The surface this binder covered was a stretch of exposed strand with loops on either side, mixing aromatic and aliphatic side chains with backbone groups available for hydrogen bonding. It belonged to a NIDO domain-containing protein from Cyprinoidei, and the sequence may represent just one domain.

Target: MTQDLIAKSDIHSRFTPLCSLSFSLSLYFIFSGLFYPFGNGDIMSPSTDDGSSPVILLEKPFVYFGHVYQNTSVNNNGHLTFDGPLSQSRPGYLQTQINREIIAPLWTDMDNTVGGTISYRQVTSGGLLLAATNNINQYFPNLNFTASWLFIATWDKVPYFEATFQVVLVSGKNMSFTLMHYGHITPTPYRFMSGYDTSDSTDFFLIPVSDITKLSNTSNVNVTGRWVFRVDHTSDHNGTVT

Starting minibinder, 71 residues long: GRRYNYEILTELEARSRATAAEFPFPHDGDLEQADRAVEIALAFMKSAGTFTLQEVIDYLRRQGFTDAPLN

Modelled complex:
């Protein structure tokens, strides 16, 4: 039944060329929940305290606030960095401490040696690019955007508290976006930061919640638990739809 | 640092800046204290009209918030 998810959204439909179209639409509807697909088929990041993935060669370059990156690191403490891995467990504060090219869905002290999984995939073809294209054009109307590449990193049930969250990078024609998805998150006494920053902090955004559990209940795009930002160039309004 | 104009910021952008200004001050799980600091920062930003992040941080310090050791 697990592979049936792709076929089962069409169990009452025809199974020839219509099945191919219905399969793509069904994949879109199956993933109409918050999270983009993860798990089977992902590359697993190593289980080390304050660790990181190996440096990941991106199948397409990613534009981040005027810079083009060929690599990223998935850091166990809840962020992607484009200027090398980052082992710092507690988030620094802006303009004096971070100084990194960083997208942090949830930066806090986590330990995947105790449990949970951290995994990632890249996508360069198929129906998930259509789903991402539709999401971005819905949130940023009038772009006529087409996704050509996704990067999906997922922290699934990672202690020291429990957190399930995901970051998705989306690019096409030098436009770049990130989606941050927040599932089940329990309270933590630890300081946390969710958002993004650049090495000189000219472009940054902190998701404005003091209670970590509110990440799952808020949004800037009216999809509960989803925050979306355009990240290829400077925007004073990245926290709003214009 | 960069100087912001409160009147051109959206509510989310203003709250993001206020949250960034609160960040150097620990709340030790006291969410009411953290929320209070953000609201104090927002009130300052609105009253001042223009501000830098450091000016908001300095204002919070004058309001009795104390820095935590940085990690």
């Amino acid at each position: 039944m697990t592979q049936d998810l792709i076929a089962k959204s069409d169990i009452h439909s025809r199974f020839t060329p219509l099945c191919s179209l219905s399969f793509s639409l069904s994949l879109y509807f199956i993933f109409s929940g918050l999270f983009y697909p993860f798990g089977n088929g992902d590359i697993m990041s190593p289980s080390t305290d304050d660790g990181s993935s190996p440096v990941i060669l991106l199948e397409k370059p990613f534009v981040y606030f005027g810079h083009v990156y060929q690599n990223t690191s998935v850091n166990n403490n809840g962020h992607l960095t484009f200027d090398g891995p980052l082992s710092q467990s507690r988030p620094g504060y802006l303009q004096t401490q971070i100084n990194r090219e960083i997208i942090a869905p949830l930066w806090t002290d986590m330990d995947n040696t105790v449990g949970g999984t951290i995994s990632y995939r890249q996508v360069t073809s198929g129906g998930l690019l259509l789903a991402a294209t539709n999401n971005i054009n819905q949130y940023f109307p009038n772009l006529n955007f087409t996704a050509s590449w996704l990067f999906i990193a997922t922290w699934d049930k990672v202690p020291y508290f429990e957190a399930t969250f995901q970051v998705v990078l989306v690019s096409g024609k030098n436009m770049s976006f990130t989606l941050m998805h927040y599932g089940h998150i329990t309270p933590t006494p630890y300081r946390f930061m969710s958002g993004y920053d650049t090495s000189d902090s000219t472009d940054f955004f902190l998701i404005p919640v003091s209670d970590i559990t509110k990440l799952s209940n808020t949004s800037n795009v009216n999809v509960t638990g989803r925050w979306v930002f355009r990240v290829d160039h400077t925007s004073d309004h990245n926290g709003t739809v214009t | 640092g960069r100087r912001y104009n409160y009147e051109i910021l959206t509510e989310l952008e203003a709250r993001s800046r206020a949250t960034a200004a609160e960040f150097p001050f620990p709340h030790d799980g006291d969410l009411e204290q953290a929320d209070r600091a953000v609201e104090i920062a927002l009130a300052f930003m609105k009253s001042a009209g223009t501000f830098t992040l450091q000016e908001v941080i300095d204002y919070l310090r004058r309001q009795g918030f104390t820095d935590a050791p940085l990690n």

Every structure and outcome here came from computation, and nothing was measured. Each step applied its swaps to the baseline, the best design up to that point.

The first step was S16T, in the binder's first helix, and predicted binding to the target deteriorated sharply. Ser16 had rested against the target's Phe205 and hydrogen-bonded to the backbone of Leu206. Threonine keeps the hydroxyl but adds a methyl branch, which may have crowded this close approach. The variant had no reliable placement on the target, and the swap was dropped.

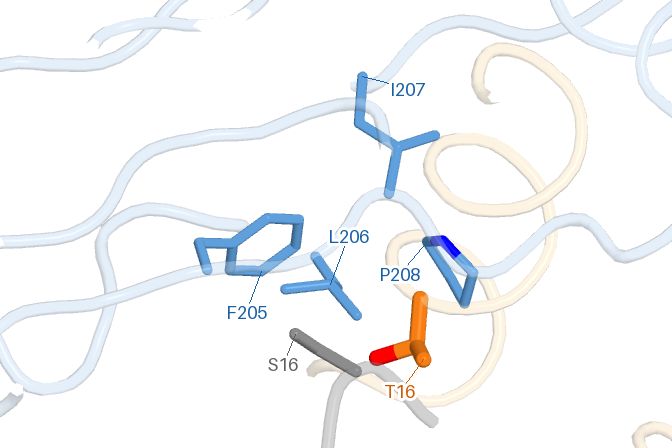
S16T beside the target's Phe205 to Pro208, with the old side chain gray, the new one orange and target residues blue. These views use one predicted model apiece and draw its polar contacts as dashes; the text goes by what most predictions agree on, which may be fewer bonds.

E13R/E22M, on the same helix, was predicted to impair binding severely. The binder's Glu13 had hydrogen-bonded to the backbone of the target's Asn238, while Glu22 had no lasting contact. Arginine cannot stand in for glutamate as a hydrogen-bond acceptor, making it the likelier culprit, but the swaps came together and the resulting pose was uncertain. Neither was kept.

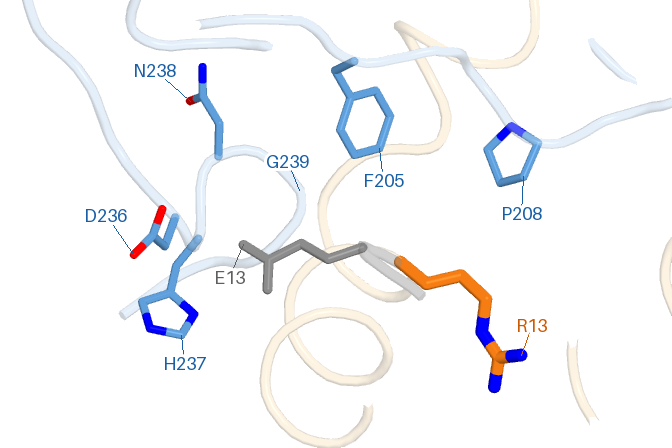
E13R near the target's Phe205, Pro208 and Asp236 to Gly239.

With A20I/A34F, the complex was predicted to be much less stable. The binder's Ala20, in the first helix, had grazed the target's Leu94, Phe204 and Leu206, and Ala34, in the second, had grazed Ser210. Light contact need not mean spare room, and either larger side chain may have pushed the proteins apart. No dependable pose emerged, so both alanines stayed.

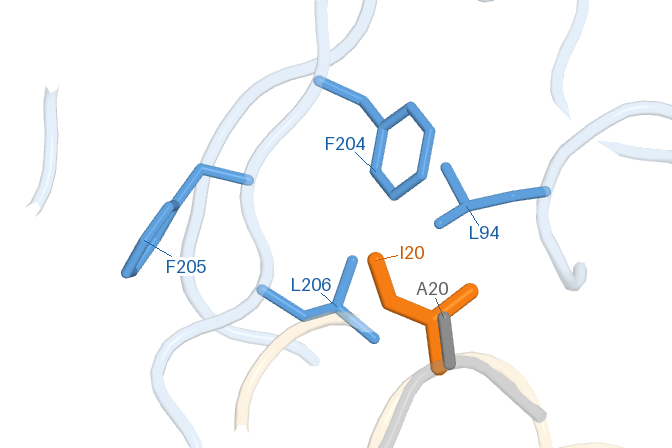
A20I with the target's Leu94 and Phe204 to Leu206.

For the E13Q variant, predicted binding fell steeply. Glutamine has nearly the shape of glutamate without its charge, yet the binder could no longer be placed with confidence. That suggested the carboxylate itself mattered, perhaps in the bond to the target's Asn238 backbone. The baseline kept Glu13.

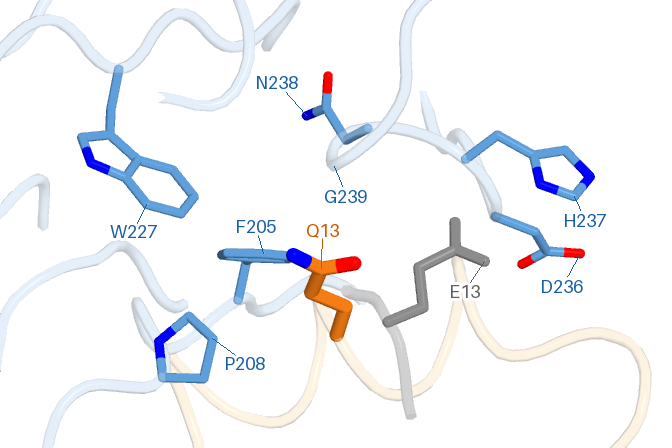
E13Q among the target's Phe205, Trp227, His237 and Asn238.

A20E/A34L was expected to weaken binding greatly, and was discarded. Where the binder's alanines had lightly met the target, it introduced a charge near Leu94, Phe204 and Leu206 and extra bulk near Ser210. The pose was unreliable, but crowding at either site would fit both this pair and A20I/A34F.

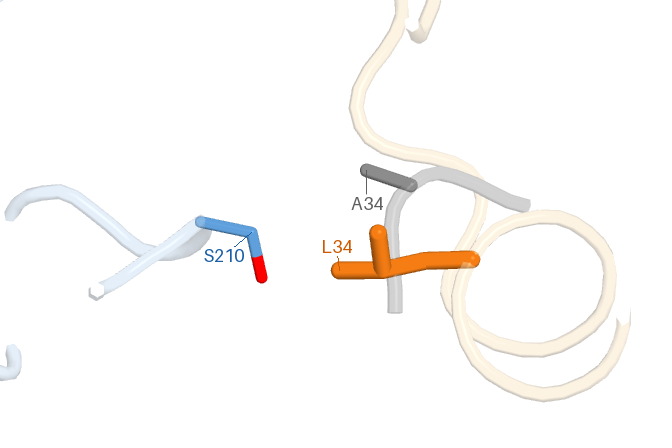
A34L next to the target's Ser210.

Once the binder acquired L12F in its first helix, the modelled complex became far less stable. Leu12 had nestled among the target's Phe205, Pro208 and Trp227. The variant adopted a different pose, with Phe12 against the target's Leu27 and Ile30, so the rigid ring may not have fitted the original hollow. Leucine was retained.

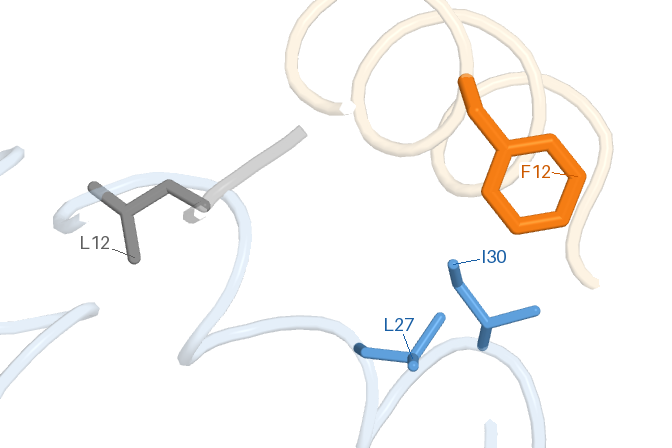
L12F with the target's Leu27 and Ile30.

For F25S/L70G, a pair of loop swaps, computed binding suffered badly. The binder's Leu70 had leaned on the target's Tyr93 and Gln97, and glycine left no side chain to do so. Phe25 had no consistent target contact, though it might have supported the binder's own fold. Without a trustworthy pose the cause stayed open, and the baseline was unchanged.

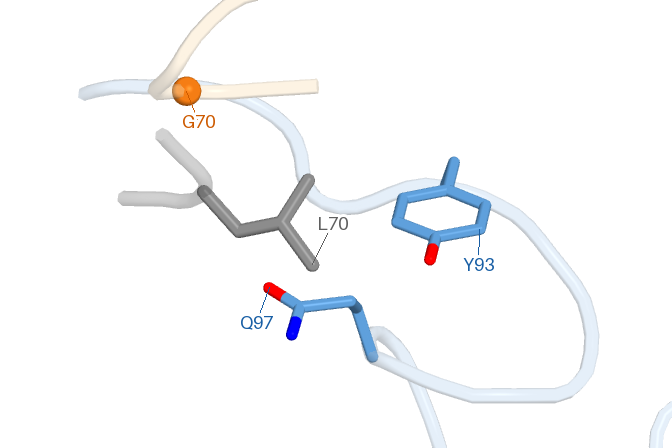
L70G beside the target's Tyr93 and Gln97.

S16M caused a large loss of predicted binding, and was set aside. Methionine lacks the hydroxyl that serine offered the target's Leu206 backbone, and needs more room beside Phe205. As with threonine, no convincing pose was found, which pointed to a site suited to something both small and polar.

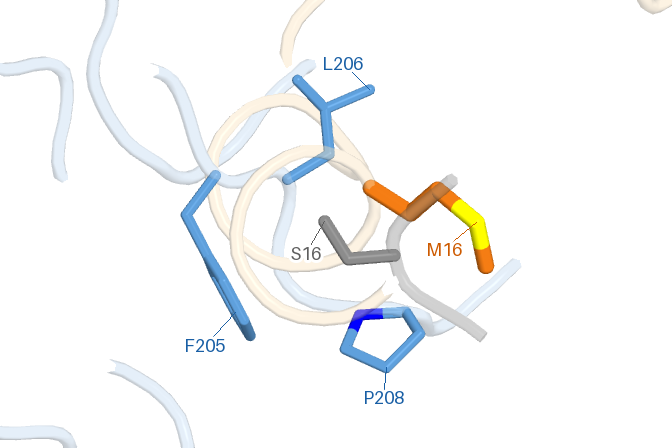
S16M with the target's Phe205, Leu206 and Pro208.

With R17N/F23N in the first helix, the complex was expected to be much less stable. The binder's Arg17 had lain against the target's Phe204. Phe23 had sat among the target's Pro91, Gly92, Tyr93, Arg191 and Met193, its backbone hydrogen-bonded to Arg191. Small, polar asparagine would fill that pocket poorly, a plausible cause, although F23N was never tried alone. The variant's placement was uncertain, and it was dropped.

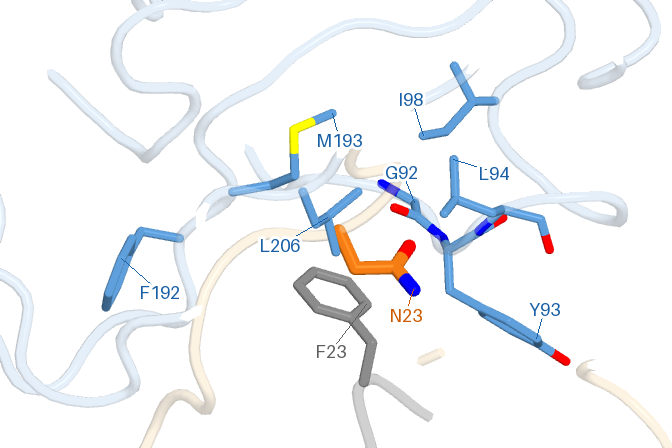
F23N amid the target's Gly92, Tyr93, Leu94 and Met193.

For the E13H/R17H variant, modelled binding declined drastically. Histidines replaced the binder's acidic link to the target's Asn238 and its long side chain over Phe204, leaving no reliable pose. The earlier E13Q result suggested that losing Glu13 could have been enough. The starting design remained the baseline.

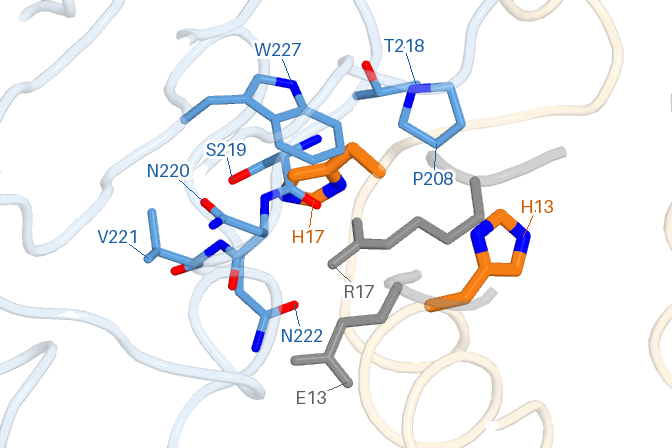
E13H/R17H with the target's Pro208, Thr218 to Asn222 and Trp227.

P24I, at the end of the first helix, was predicted to improve binding. Like the proline before it, Ile24 rested on the target's Tyr93. Isoleucine may have covered the ring better or, by restoring a backbone NH, steadied the helix end. Elsewhere, the binder's Arg2 gained a hydrogen bond to the target's Thr202, and Arg17 gained one to the Asn238 backbone. This became the baseline.

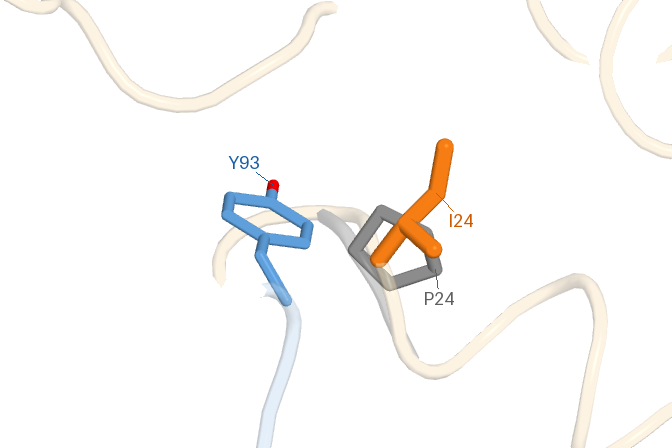
P24I against the target's Tyr93.

After I24M/H27E, the complex was predicted to be about as stable as before. Met24 still met the target's Tyr93, while Glu27, in a binder loop, lost histidine's faint contact with the target's Arg191. The pose shifted: the binder's Glu13 bonded to His237 and Ala20 settled against Leu206, but its N-terminal segment lost hydrogen bonds to Thr202, Gly239 and Val241. These changes may have cancelled out, and the baseline stood.

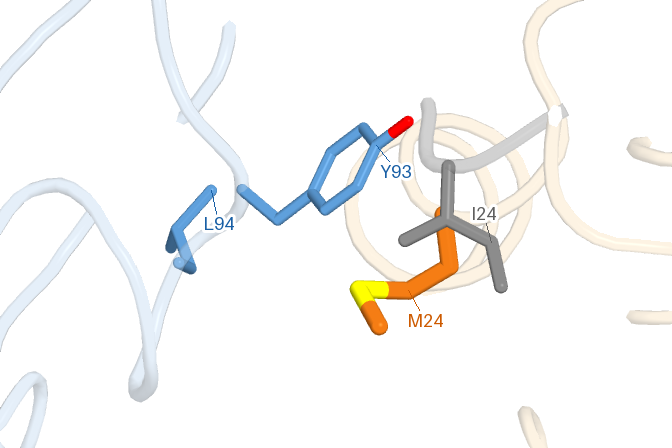
I24M beside the target's Tyr93 and Leu94.

For R2I/R3K, in the binder's N-terminal strand, computed binding stayed much the same. Ile2 gave up arginine's hydrogen bond to the target's Thr202 but still touched it, along with Gly239. Lys3 paired its backbone with the target's Thr240 instead of Val241, and leaned on Thr242. The binder's Ile8 and Leu9 moved from Gly239 to His237. The segment seemed able to slide at little cost, and neither swap was adopted.

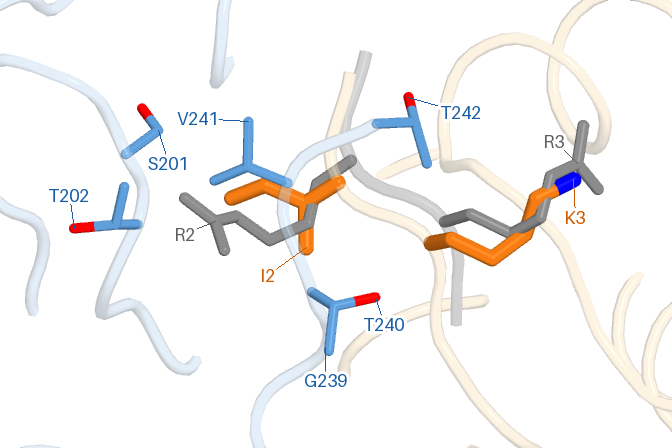
R2I/R3K alongside the target's Thr202 and Gly239 to Thr242.

R17I/L70P was expected to strengthen binding. The local contacts did not explain why: Ile17 only brushed the target's Phe204 and lost arginine's bond to Asn238, while Pro70 skimmed the target's Gln97, where the baseline's Leu70 no longer had a steady contact. Farther away, the binder's Gly1 gained backbone bonds to the target's Thr242, as Arg3 and Asn5 lost theirs to Val241 and Gly239. That rearrangement may have helped, but neither swap could be credited alone. Both joined the baseline.

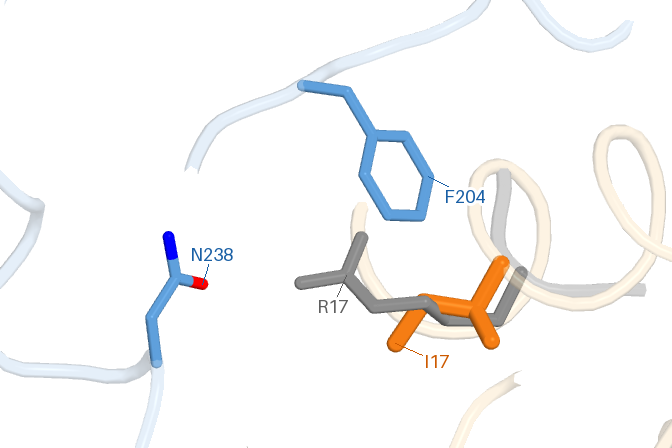
R17I near the target's Phe204 and Asn238.

With Y4L/L53I added, the complex was predicted to be less stable. The binder's Tyr4, in a loop, had rested on the target's Asn238, whereas Leu4 made only glancing contacts there. In the third helix, Ile53 kept leucine's contact with the target's Phe204 but lost Gln95. The binder also lost Gly1's bonds to Thr242 and Arg2's salt bridge with Asp203. Either swap may have loosened the fit, and neither was kept.

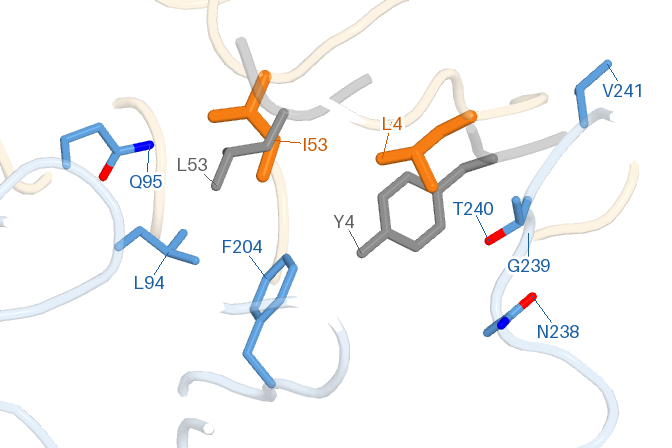
Y4L/L53I with the target's Gln95, Phe204 and Asn238 to Val241.

The best design overall carried R17I/P24I/L70P. It was predicted to bind far better than the start, with a confidently modelled interface.

Final sequence: GRRYNYEILTELEARSIATAAEFIFPHDGDLEQADRAVEIALAFMKSAGTFTLQEVIDYLRRQGFTDAPPN

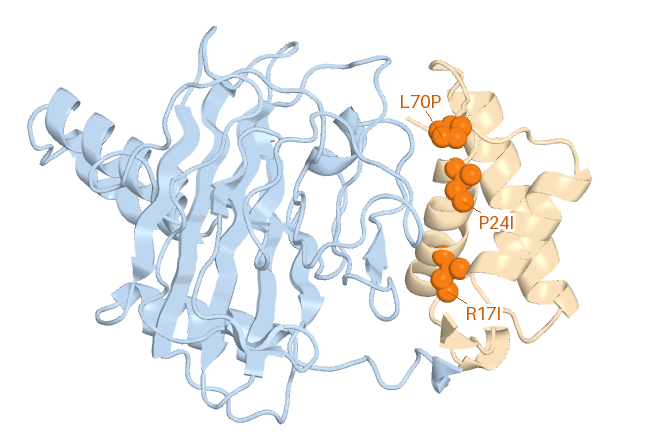
The final complex, with the target pale blue, the binder pale orange and the side chains changed by R17I/P24I/L70P as orange spheres.

For this target, the predictions favored a binder whose first helix lay along the exposed strand. That meant leucine at binder position 12 against the target's Pro208 and Trp227, acidic Glu13 by the loop holding His237 and Asn238, and a small serine at 16 to reach the Leu206 backbone. At the helix end, aromatic Phe23 filled the target's pocket around Tyr93 and Met193, and position 24 suited a hydrophobic side chain such as isoleucine better than proline.

Around that core, the favored binder paired its N-terminal backbone with the target's C-terminal strand, tolerating different side chains at positions 2 and 3. It kept Tyr4 on the target's Asn238 and Leu53 on Gln95 and Phe204, and carried Ile17 and Pro70 as a pair. The predictions argued against phenylalanine at binder position 12, removing the negative charge at 13 or enlarging Ser16. Less certainly, because those swaps came in pairs, they also argued against adding bulk at Ala20 and Ala34 or giving up the ring of Phe23.